The target, a Legionella protein with a bacterial immunoglobulin-like domain: MKKRIPGIFGFGLILLSALGNAGTQPKFSIINTVRPPALIAPGDIVGAQYLVTNNTLITRELTLVPLTGVQQITAGPNACQNPFVLAHGQSCFLNLVFNSNFANGVHNGPEICKTVAGGGNVPSQFLCSQPSRTDLLNITVQ

The starting design, a 72-residue minibinder: QSQISFAQFQRRFNQMMKIIRKLAGPGLSDEEILAIAAQFFPGGFSPAQERYIREYLRRLREEEEEEEEDDD

Predicted structure:
């Protein structure tokens, strides 16, 4: 046991974790803060919440790309509106509801894009972000 | 829509309330709750559904007052 150099092994593990985090910052961070159930019954309604952060250097007007069965709630403290404006480093809570009365599941998103100039809540194709793979919406109705 | 059974309405409204309290917190006004409910139930509310909502909101506000008194 005394040949074990715990600080070296622990140090190496810490470095790997830090490198992984540093290499994954998108234009807009979309981090799951309330995770919905993965399996729900027909007729169920479930909620999800994400913290959205503008990592770009300028103020952006942003909107949610529509998903069938997914509705945004704009009420609540620091809730993202639709559209919503974030300065550099500013965040808001994206409050979402999946309603299985309108769709048989959702398996991607939420996708946040800048708005089209003059378009209001119309998402542009060119500056978009989604959550990490493990944070994507992934709800099956059975 | 007003065509769902009253039991189905109660279940879905209770689900809605659980979701909005979890996502948006407990401090929503009655007007904010009603605006969200209109999104969940397009087509409006029957008189029985309106009575259920009013009674639900009255109980909710009474519970909030009791918690404030207990926290003194």
């Amino acid at each position: 046991m005394k040949k074990r150099i715990p600080g070296i092994f622990g140090f190496g593990l810490i470095l790997l974790s830090a490198l992984g985090n540093a290499g994954t910052q998108p234009k807009f961070s979309i981090i799951n803060t309330v995770r919905p159930p993965a399996l729900i019954a027909p007729g169920d309604i479930v909620g999800a919440q994400y913290l959205v952060t503008n990592n770009t250097l300028i103020t952006r007007e942003l909107t949610l790309v529509p998903l069938t069965g997914v509705q945004q709630i704009t009420a609540g403290p620091n809730a993202c509106q639709n559209p919503f404006v974030l300065a550099h480093g500013q965040s808001c809570f994206l409050n979402l509801v999946f309603n299985s009365n309108f769709a048989n599941g959702v398996h991607n998103g939420p996708e946040i894009c800048k708005t089209v100039a003059g378009g209001g809540n119309v998402p542009s194709q060119f500056l978009c972000s989604q959550p990490s793979r493990t944070d994507l919406l992934n709800i099956t109705v059975q | 829509q007003s065509q769902i059974s009253f039991a189905q309405f109660q279940r879905r409204f209770n689900q809605m309330m659980k979701i909005i309290r979890k996502l948006a917190g407990p401090g929503l006004s009655d007007e904010e709750i009603l605006a969200i409910a209109a999104q969940f139930f397009p087509g409006g509310f029957s008189p029985a559904q309106e009575r259920y909502i009013r009674e639900y909101l009255r109980r909710l506000r009474e519970e909030e007052e009791e918690e404030e008194e207990d926290d003194d």

The site lay on the target's strands and neighbouring loops, with nonpolar Val34, Ile45, Val46, Ile73 and Val97 set among polar residues. From the binder's first helix, Arg11 and Gln15 met target Asp44, Arg12 and Ile19 lay against target Ile45, and Leu23 reached target Val34, Gln49 and Asn95. The second helix contributed Ile36, Gln39 and Phe40.

All structures and binding effects described here were computed, not observed in experiments. Each design was made from, and compared with, the best one so far, called the parent. Mutations always refer to the binder.

## Design 1

As far as binding the target went, Arg11→Tyr/Leu23→Arg/Ile36→Phe was predicted to be highly detrimental. In the parent, Arg11 formed a salt bridge with target Asp44, Leu23 packed against target Val34 and Asn95, and Ile36 rested on target Ile73. The variant could not be placed reliably. A charge in place of Leu23 may have been costly, but the three effects could not be separated.

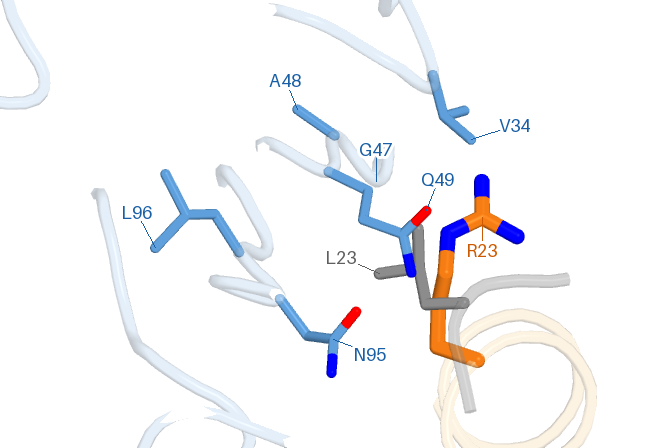
Leu23→Arg near target Val34, Gln49 and Asn95, with the old side chain gray, the new one orange and target residues blue. Dashes in these pictures mark polar contacts in a single prediction; the text goes by what most predictions agree on, which may be fewer bonds.

## Design 2

Variant Ile19→Leu was predicted to lower affinity. Ile19 had sat against target Ile45 and Val46, and with leucine the binding mode became uncertain. The two side chains differ only in branching, and the contacts did not explain the loss.

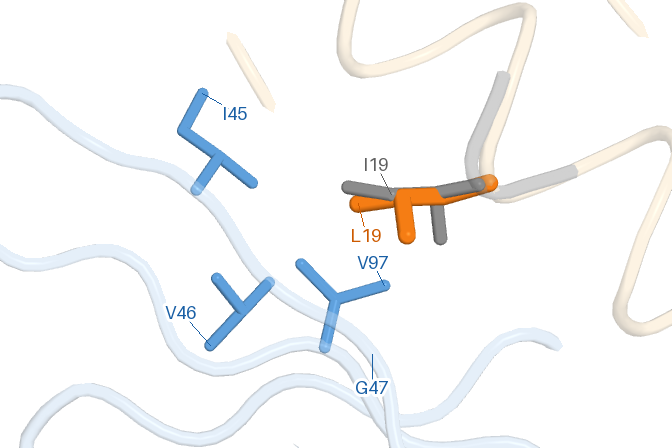
Ile19→Leu beside target Ile45, Val46, Gly47 and Val97.

## Design 3

With Arg11→Ala, the modelled association with the target seemed to hold. The salt bridge to target Asp44 disappeared, and alanine made no lasting contact. That charge pair apparently added little, as is common where water competes for both partners. The parent was kept.

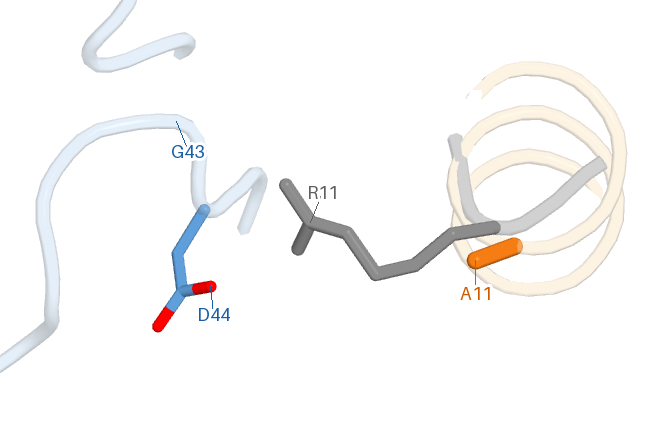
Arg11→Ala near target Gly43 and Asp44.

## Design 4

Ile20→Met/Leu28→Asp/Phe40→Arg left a much weaker binder in the prediction, with no dependable placement. Ile20 and Leu28 had only grazed target Ile73 and Ala75, respectively, whereas Phe40 had packed against target Ile45 and Val97. Putting a charge on that nonpolar patch was a plausible cause, though it was not tested alone.

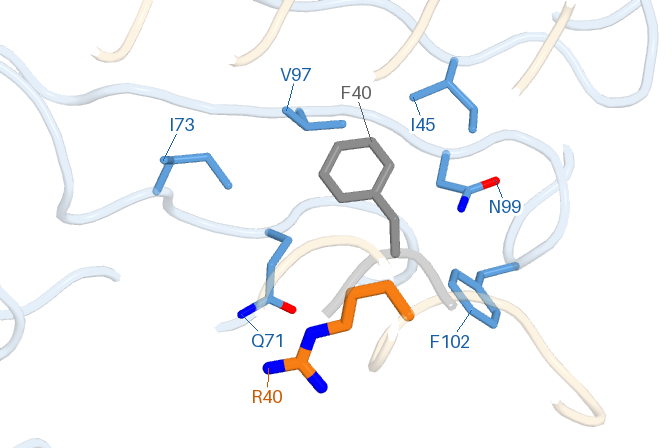
Phe40→Arg among target Ile45, Ile73, Val97 and Asn99.

## Design 5

For target binding, Ala24→Lys was computed to be severely detrimental. Ala24, on the first helix, had just brushed the target loop of Ala75, Gly76 and Pro77. The variant found no convincing fit, perhaps because that loop offered a long, charged side chain neither room nor an acidic partner.

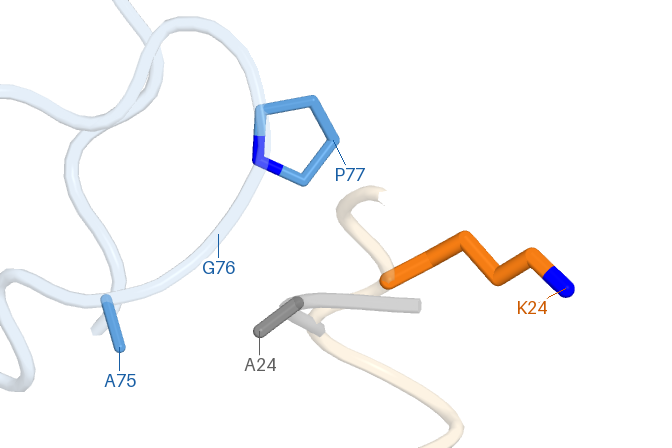
Ala24→Lys laid onto the parent's pose, next to target Ala75, Gly76 and Pro77.

## Design 6

Variant Ile19→Tyr was predicted to preserve affinity. Tyrosine kept the contact with target Val46 and exchanged Ile45 for Gly47. Binder Arg12, Gln15 and Phe40 gained packing on target Gly43, Asp44 and Gln71, respectively, while binder Gln39 lost its backbone hydrogen bond to Gln71. These shifts may have cancelled out, and the parent stayed. Bulk alone was evidently no obstacle at position 19.

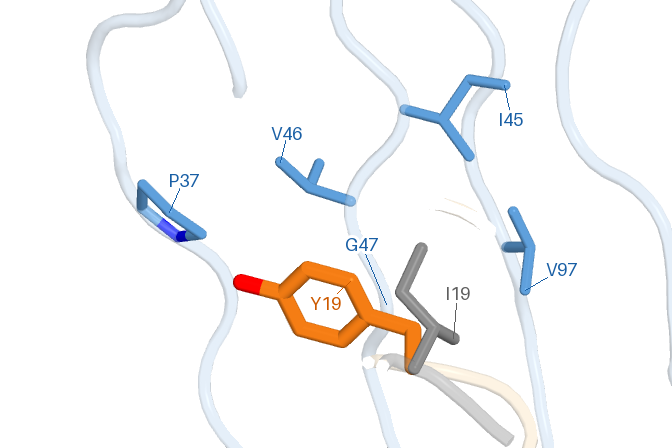
Ile19→Tyr with target Ile45, Val46, Gly47 and Val97.

## Design 7

With Arg12→Phe/Leu23→Lys, the predicted association deteriorated sharply, and no reliable complex emerged. Arg12 had leaned on target Ile45, while Leu23 had covered target Val34 and Asn95. As in design 1, a charge replaced a packing leucine, but the accompanying mutation again left the cause open.

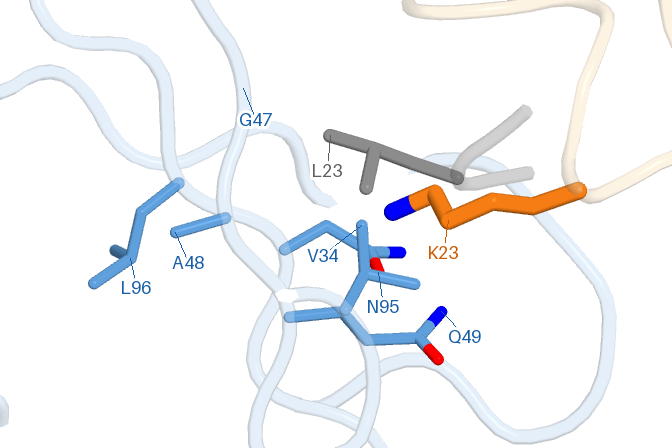
Leu23→Lys laid onto the parent's pose, near target Val34, Gln49 and Asn95.

## Design 8

Gln15→Tyr/Leu28→Ile was expected to leave a far weaker binder. Gln15 had hydrogen-bonded to target Asp44, and Leu28, in the loop between the helices, had scarcely reached target Ala75. The variant's position on the target was unresolved. Trading the amide for a rigid ring seemed the likelier problem, although neither mutation was isolated.

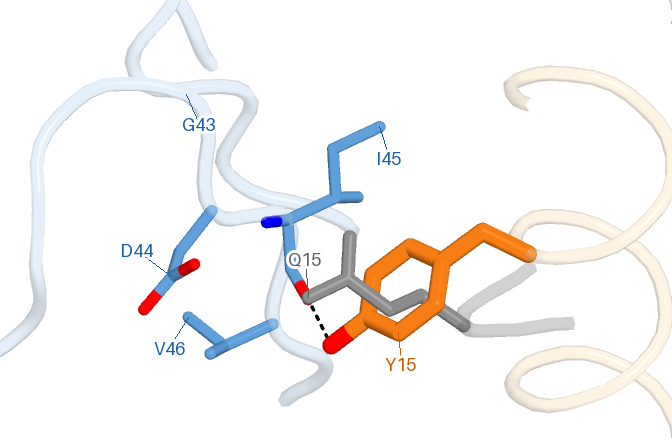
Gln15→Tyr beside target Gly43, Asp44, Ile45 and Val46.

## Design 9

As far as binding went, Arg12→Gln/Gln15→Met/Gln39→Lys was strongly detrimental in the model, which settled on no clear arrangement. Methionine could not reproduce the hydrogen bond from Gln15 to target Asp44. Gln39 had bonded to target Gln71 through its backbone, which lysine could in principle also do. The parent's contacts did not account for so large a loss.

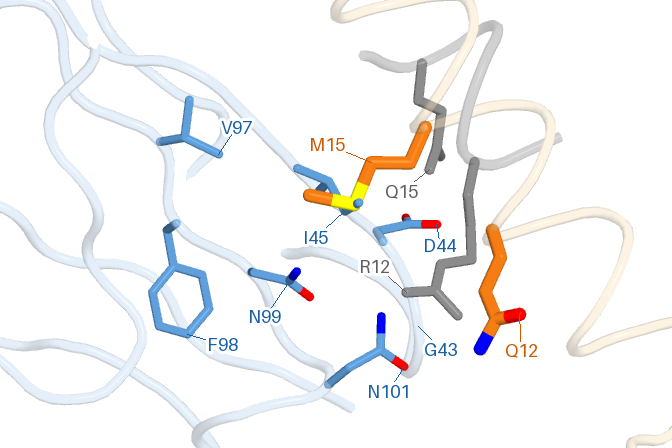
Arg12→Gln/Gln15→Met laid onto the parent's pose, near target Gly43, Asp44, Ile45 and Asn101.

## Design 10

Variant Leu23→Met was computed to be affinity-lowering, and its placement was uncertain. Leu23 had packed against target Val34 and Asn95, with its backbone hydrogen-bonded to target Gln49. Methionine is similarly nonpolar but unbranched and more flexible, so this spot probably depended on leucine's shape as well as its hydrophobicity.

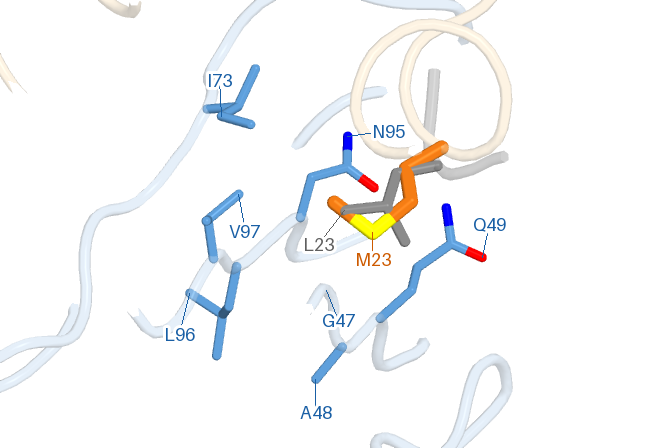
Leu23→Met among target Gly47, Ala48, Gln49 and Asn95.

## Design 11

With Arg12→Gln/Ala24→Val, the predicted association improved. Gln12 kept the packing on target Ile45 and added a hydrogen bond to the backbone of target Gly43, a natural partner for an amide. Val24 still touched the target's Ala75 to Pro77 loop lightly and now also brushed target Ile73 and Asn95. Binder Ile19 gained contact with target Val97. Either mutation could have supplied the benefit, and both were carried into the new parent.

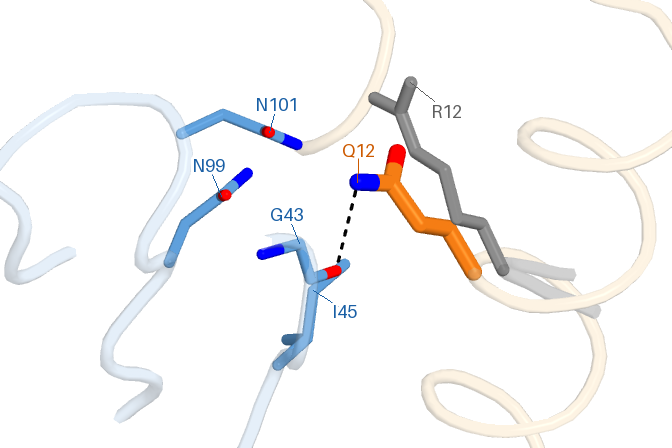
Arg12→Gln with target Gly43, Ile45, Asn99 and Asn101.

## Design 12

Gln15→Ile/Leu23→Phe left the binder much weaker by prediction, without a trustworthy pose. In this parent, Gln15 hydrogen-bonded to target Asp44 and the backbone of target Ile45, and Leu23 fitted against target Val34, Gly47, Ala48 and Asn95. Isoleucine's side chain cannot make those bonds, and phenylalanine may have been too broad for leucine's place.

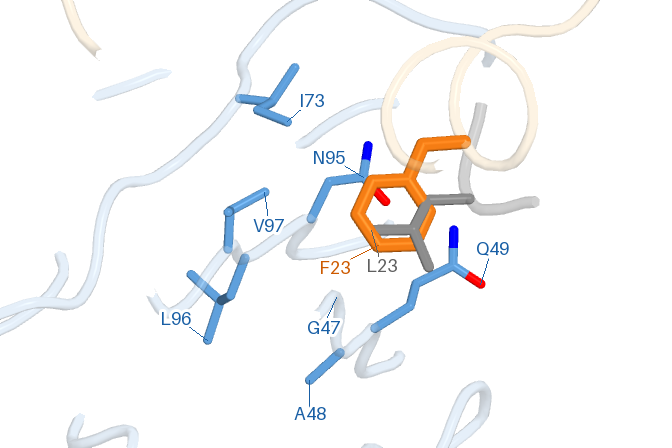
Leu23→Phe among target Gly47, Ala48, Gln49 and Asn95.

## Design 13

Where target binding was concerned, Gln15→Met was predicted to be detrimental. Methionine merely packed against target Asp44, giving up the hydrogen bonds to that residue and to the backbone of target Ile45. Binder Val24 gained packing on target Gly76, but in this parent the new contacts apparently did not repay the lost bonds.

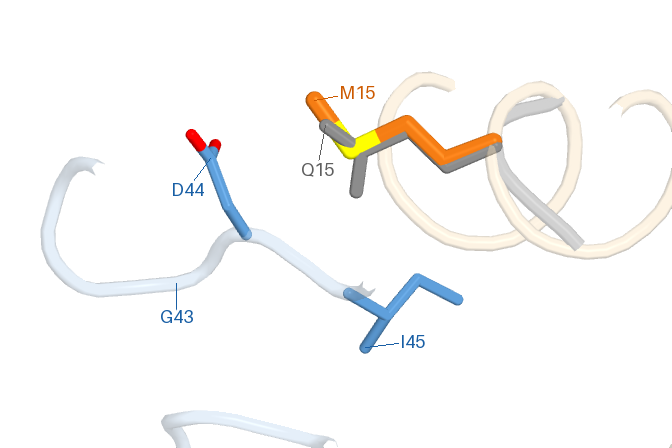
Gln15→Met beside target Gly43, Asp44 and Ile45.

## Design 14

Variant Arg11→Tyr/Lys22→Phe was predicted to lower affinity greatly, and no credible binding mode was found. Arg11 had touched target Gly43 and paired with Asp44, while Lys22 had lain against target Val34. Since the salt bridge had been dispensable in design 3, one or both aromatic rings were the more likely trouble.

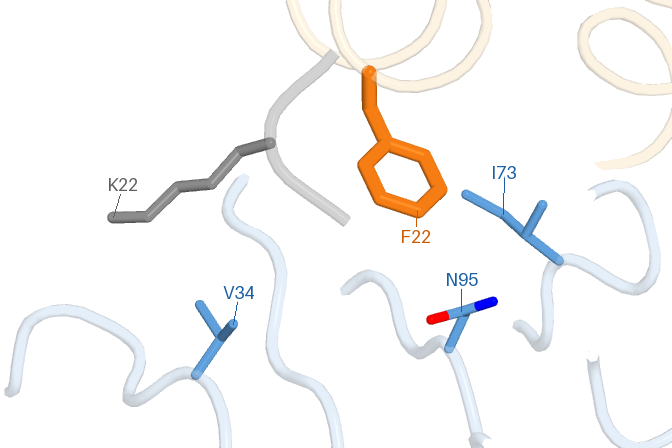
Lys22→Phe laid onto the parent's pose, near target Val34, Ile73 and Asn95.

## Design 15

With Lys22→Leu, the computed association seemed unchanged. Leucine packed against target Val34 just as lysine had, suggesting that this contact used lysine's hydrocarbon stem and did not need its charge. The parent was retained.

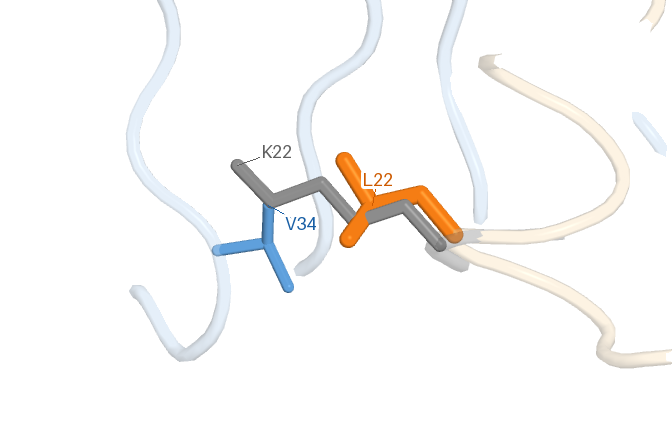
Lys22→Leu against target Val34.

## Design 16

Phe40→Trp left a far weaker binder in the model. Phe40 had packed against target Ile45, Ile73 and Val97; tryptophan kept Ile45 and Val97 but traded Ile73 for Asn99. Next to it, binder Gln39 lost a hydrogen bond to the backbone of target Gln72. The larger ring may have nudged the second helix out of position.

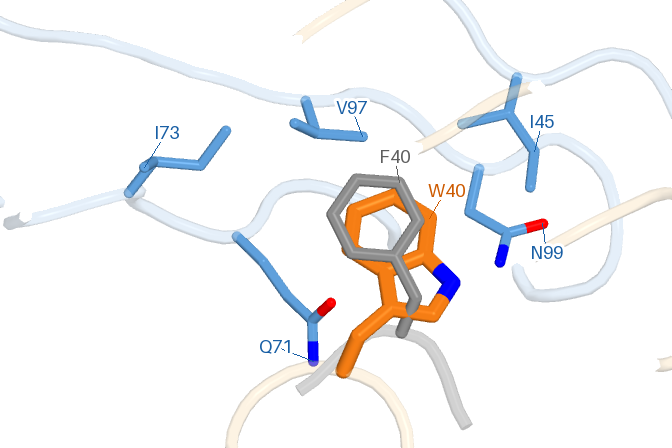
Phe40→Trp among target Ile45, Gln71, Ile73, Val97 and Asn99.

## Design 17

As far as binding the target went, Phe40→Ile was predicted to be beneficial. Isoleucine kept the contact with target Val97 and gave up those with Ile45 and Ile73, so extra packing did not explain the gain. Taken with the tryptophan result, this suggested that a compact nonpolar side chain let the helix sit more comfortably. This design became the parent.

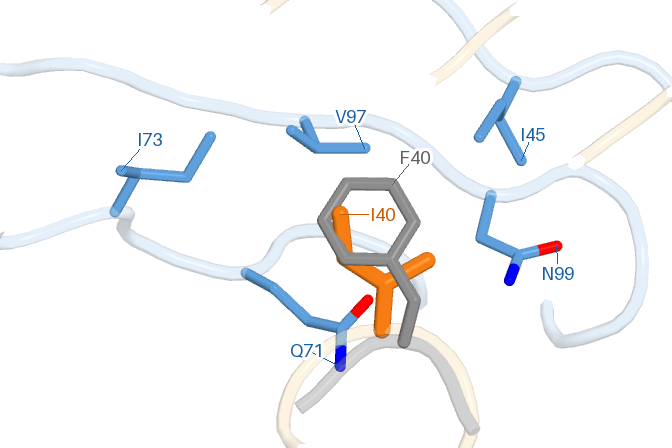
Phe40→Ile among target Ile45, Gln71, Ile73, Val97 and Asn99.

## Design 18

Variant Gln15→Met/Ile19→Ala/Ile20→Val was predicted to enhance affinity. Met15 packed against target Asp44 and Ile45 in place of glutamine's hydrogen bonds. Ala19 kept only target Val46, releasing Ile45, Gly47 and Val97. Val20 lightly touched target Val97, whereas Ile20 had made no persistent contact in this parent. Binder Met16, Leu23 and Val24 gained packing on target Ile45, Gln49 and Gly76, respectively.

Smaller side chains at 19 and 20 may have let the first helix settle closer. Gln15→Met alone had been unfavorable in an earlier parent, so its effect may have depended on its neighbours, or the other mutations may have outweighed it. All three were kept.

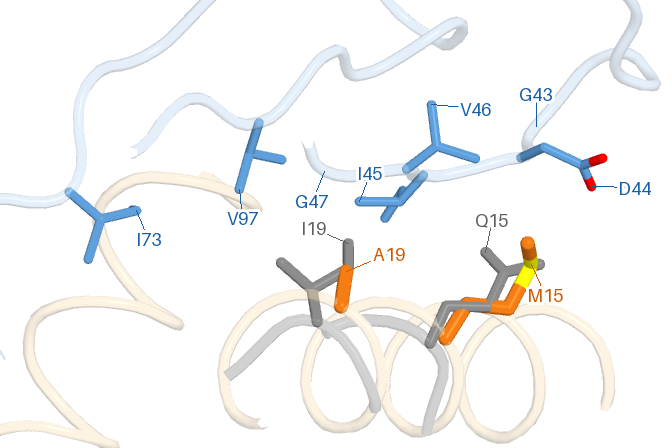
Ile19→Ala/Gln15→Met with target Asp44, Ile45, Val46, Gly47 and Val97.

## The final design

Design 18 was the best overall: QSQISFAQFQRQFNMMMKAVRKLVGPGLSDEEILAIAAQIFPGGFSPAQERYIREYLRRLREEEEEEEEDDD

It carried Arg12→Gln/Gln15→Met/Ile19→Ala/Ile20→Val/Ala24→Val/Phe40→Ile. Its interface was modelled with confidence, and it was predicted to bind far better than the starting design.

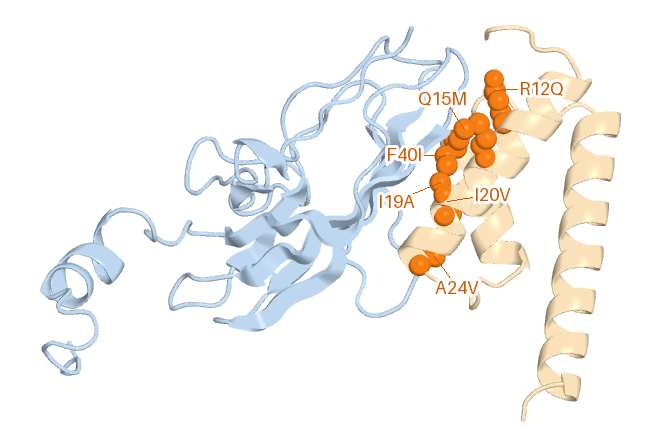
The final complex, with the target pale blue, the binder pale orange and the side chains that differ from the start as orange spheres.

## What the target wanted

The predictions favored nonpolar side chains of modest size across the target's strands. Binder Leu23 lay against target Val34, Gly47, Ala48, Gln49 and Asn95, and every design that replaced it fared worse, although only methionine was tested alone. Over target Val97, position 40 preferred isoleucine to phenylalanine, and phenylalanine to tryptophan. Binder Ile36 covered target Ile73, binder Met15, Met16 and Phe41 gathered around target Ile45, and binder Pro42 met target Phe102. Small residues at 19, 20 and 24 were favored in combinations, though position 19 followed no simple size rule.

Around this packing, the best model used neutral hydrogen bonds. Binder Gln12 bonded to target Asn101 and the Gly43 backbone, binder Gln39 to the target's Gln72 backbone, and the backbones of binder Leu23, Gln39 and Ile40 to target Gln49, Gln71 and Asn99, respectively. The charges at binder positions 11 and 22 each appeared dispensable.

The clearest things to avoid in the predictions were lysine at 24 and tryptophan at 40, followed by methionine at 23, leucine at 19, and methionine at 15 on its own. Charges at 23 or 40 and aromatic rings at 11, 12, 15, 22, 23 or 36 appeared only in strongly disfavored combinations, so they remained suspect without being individually ruled out.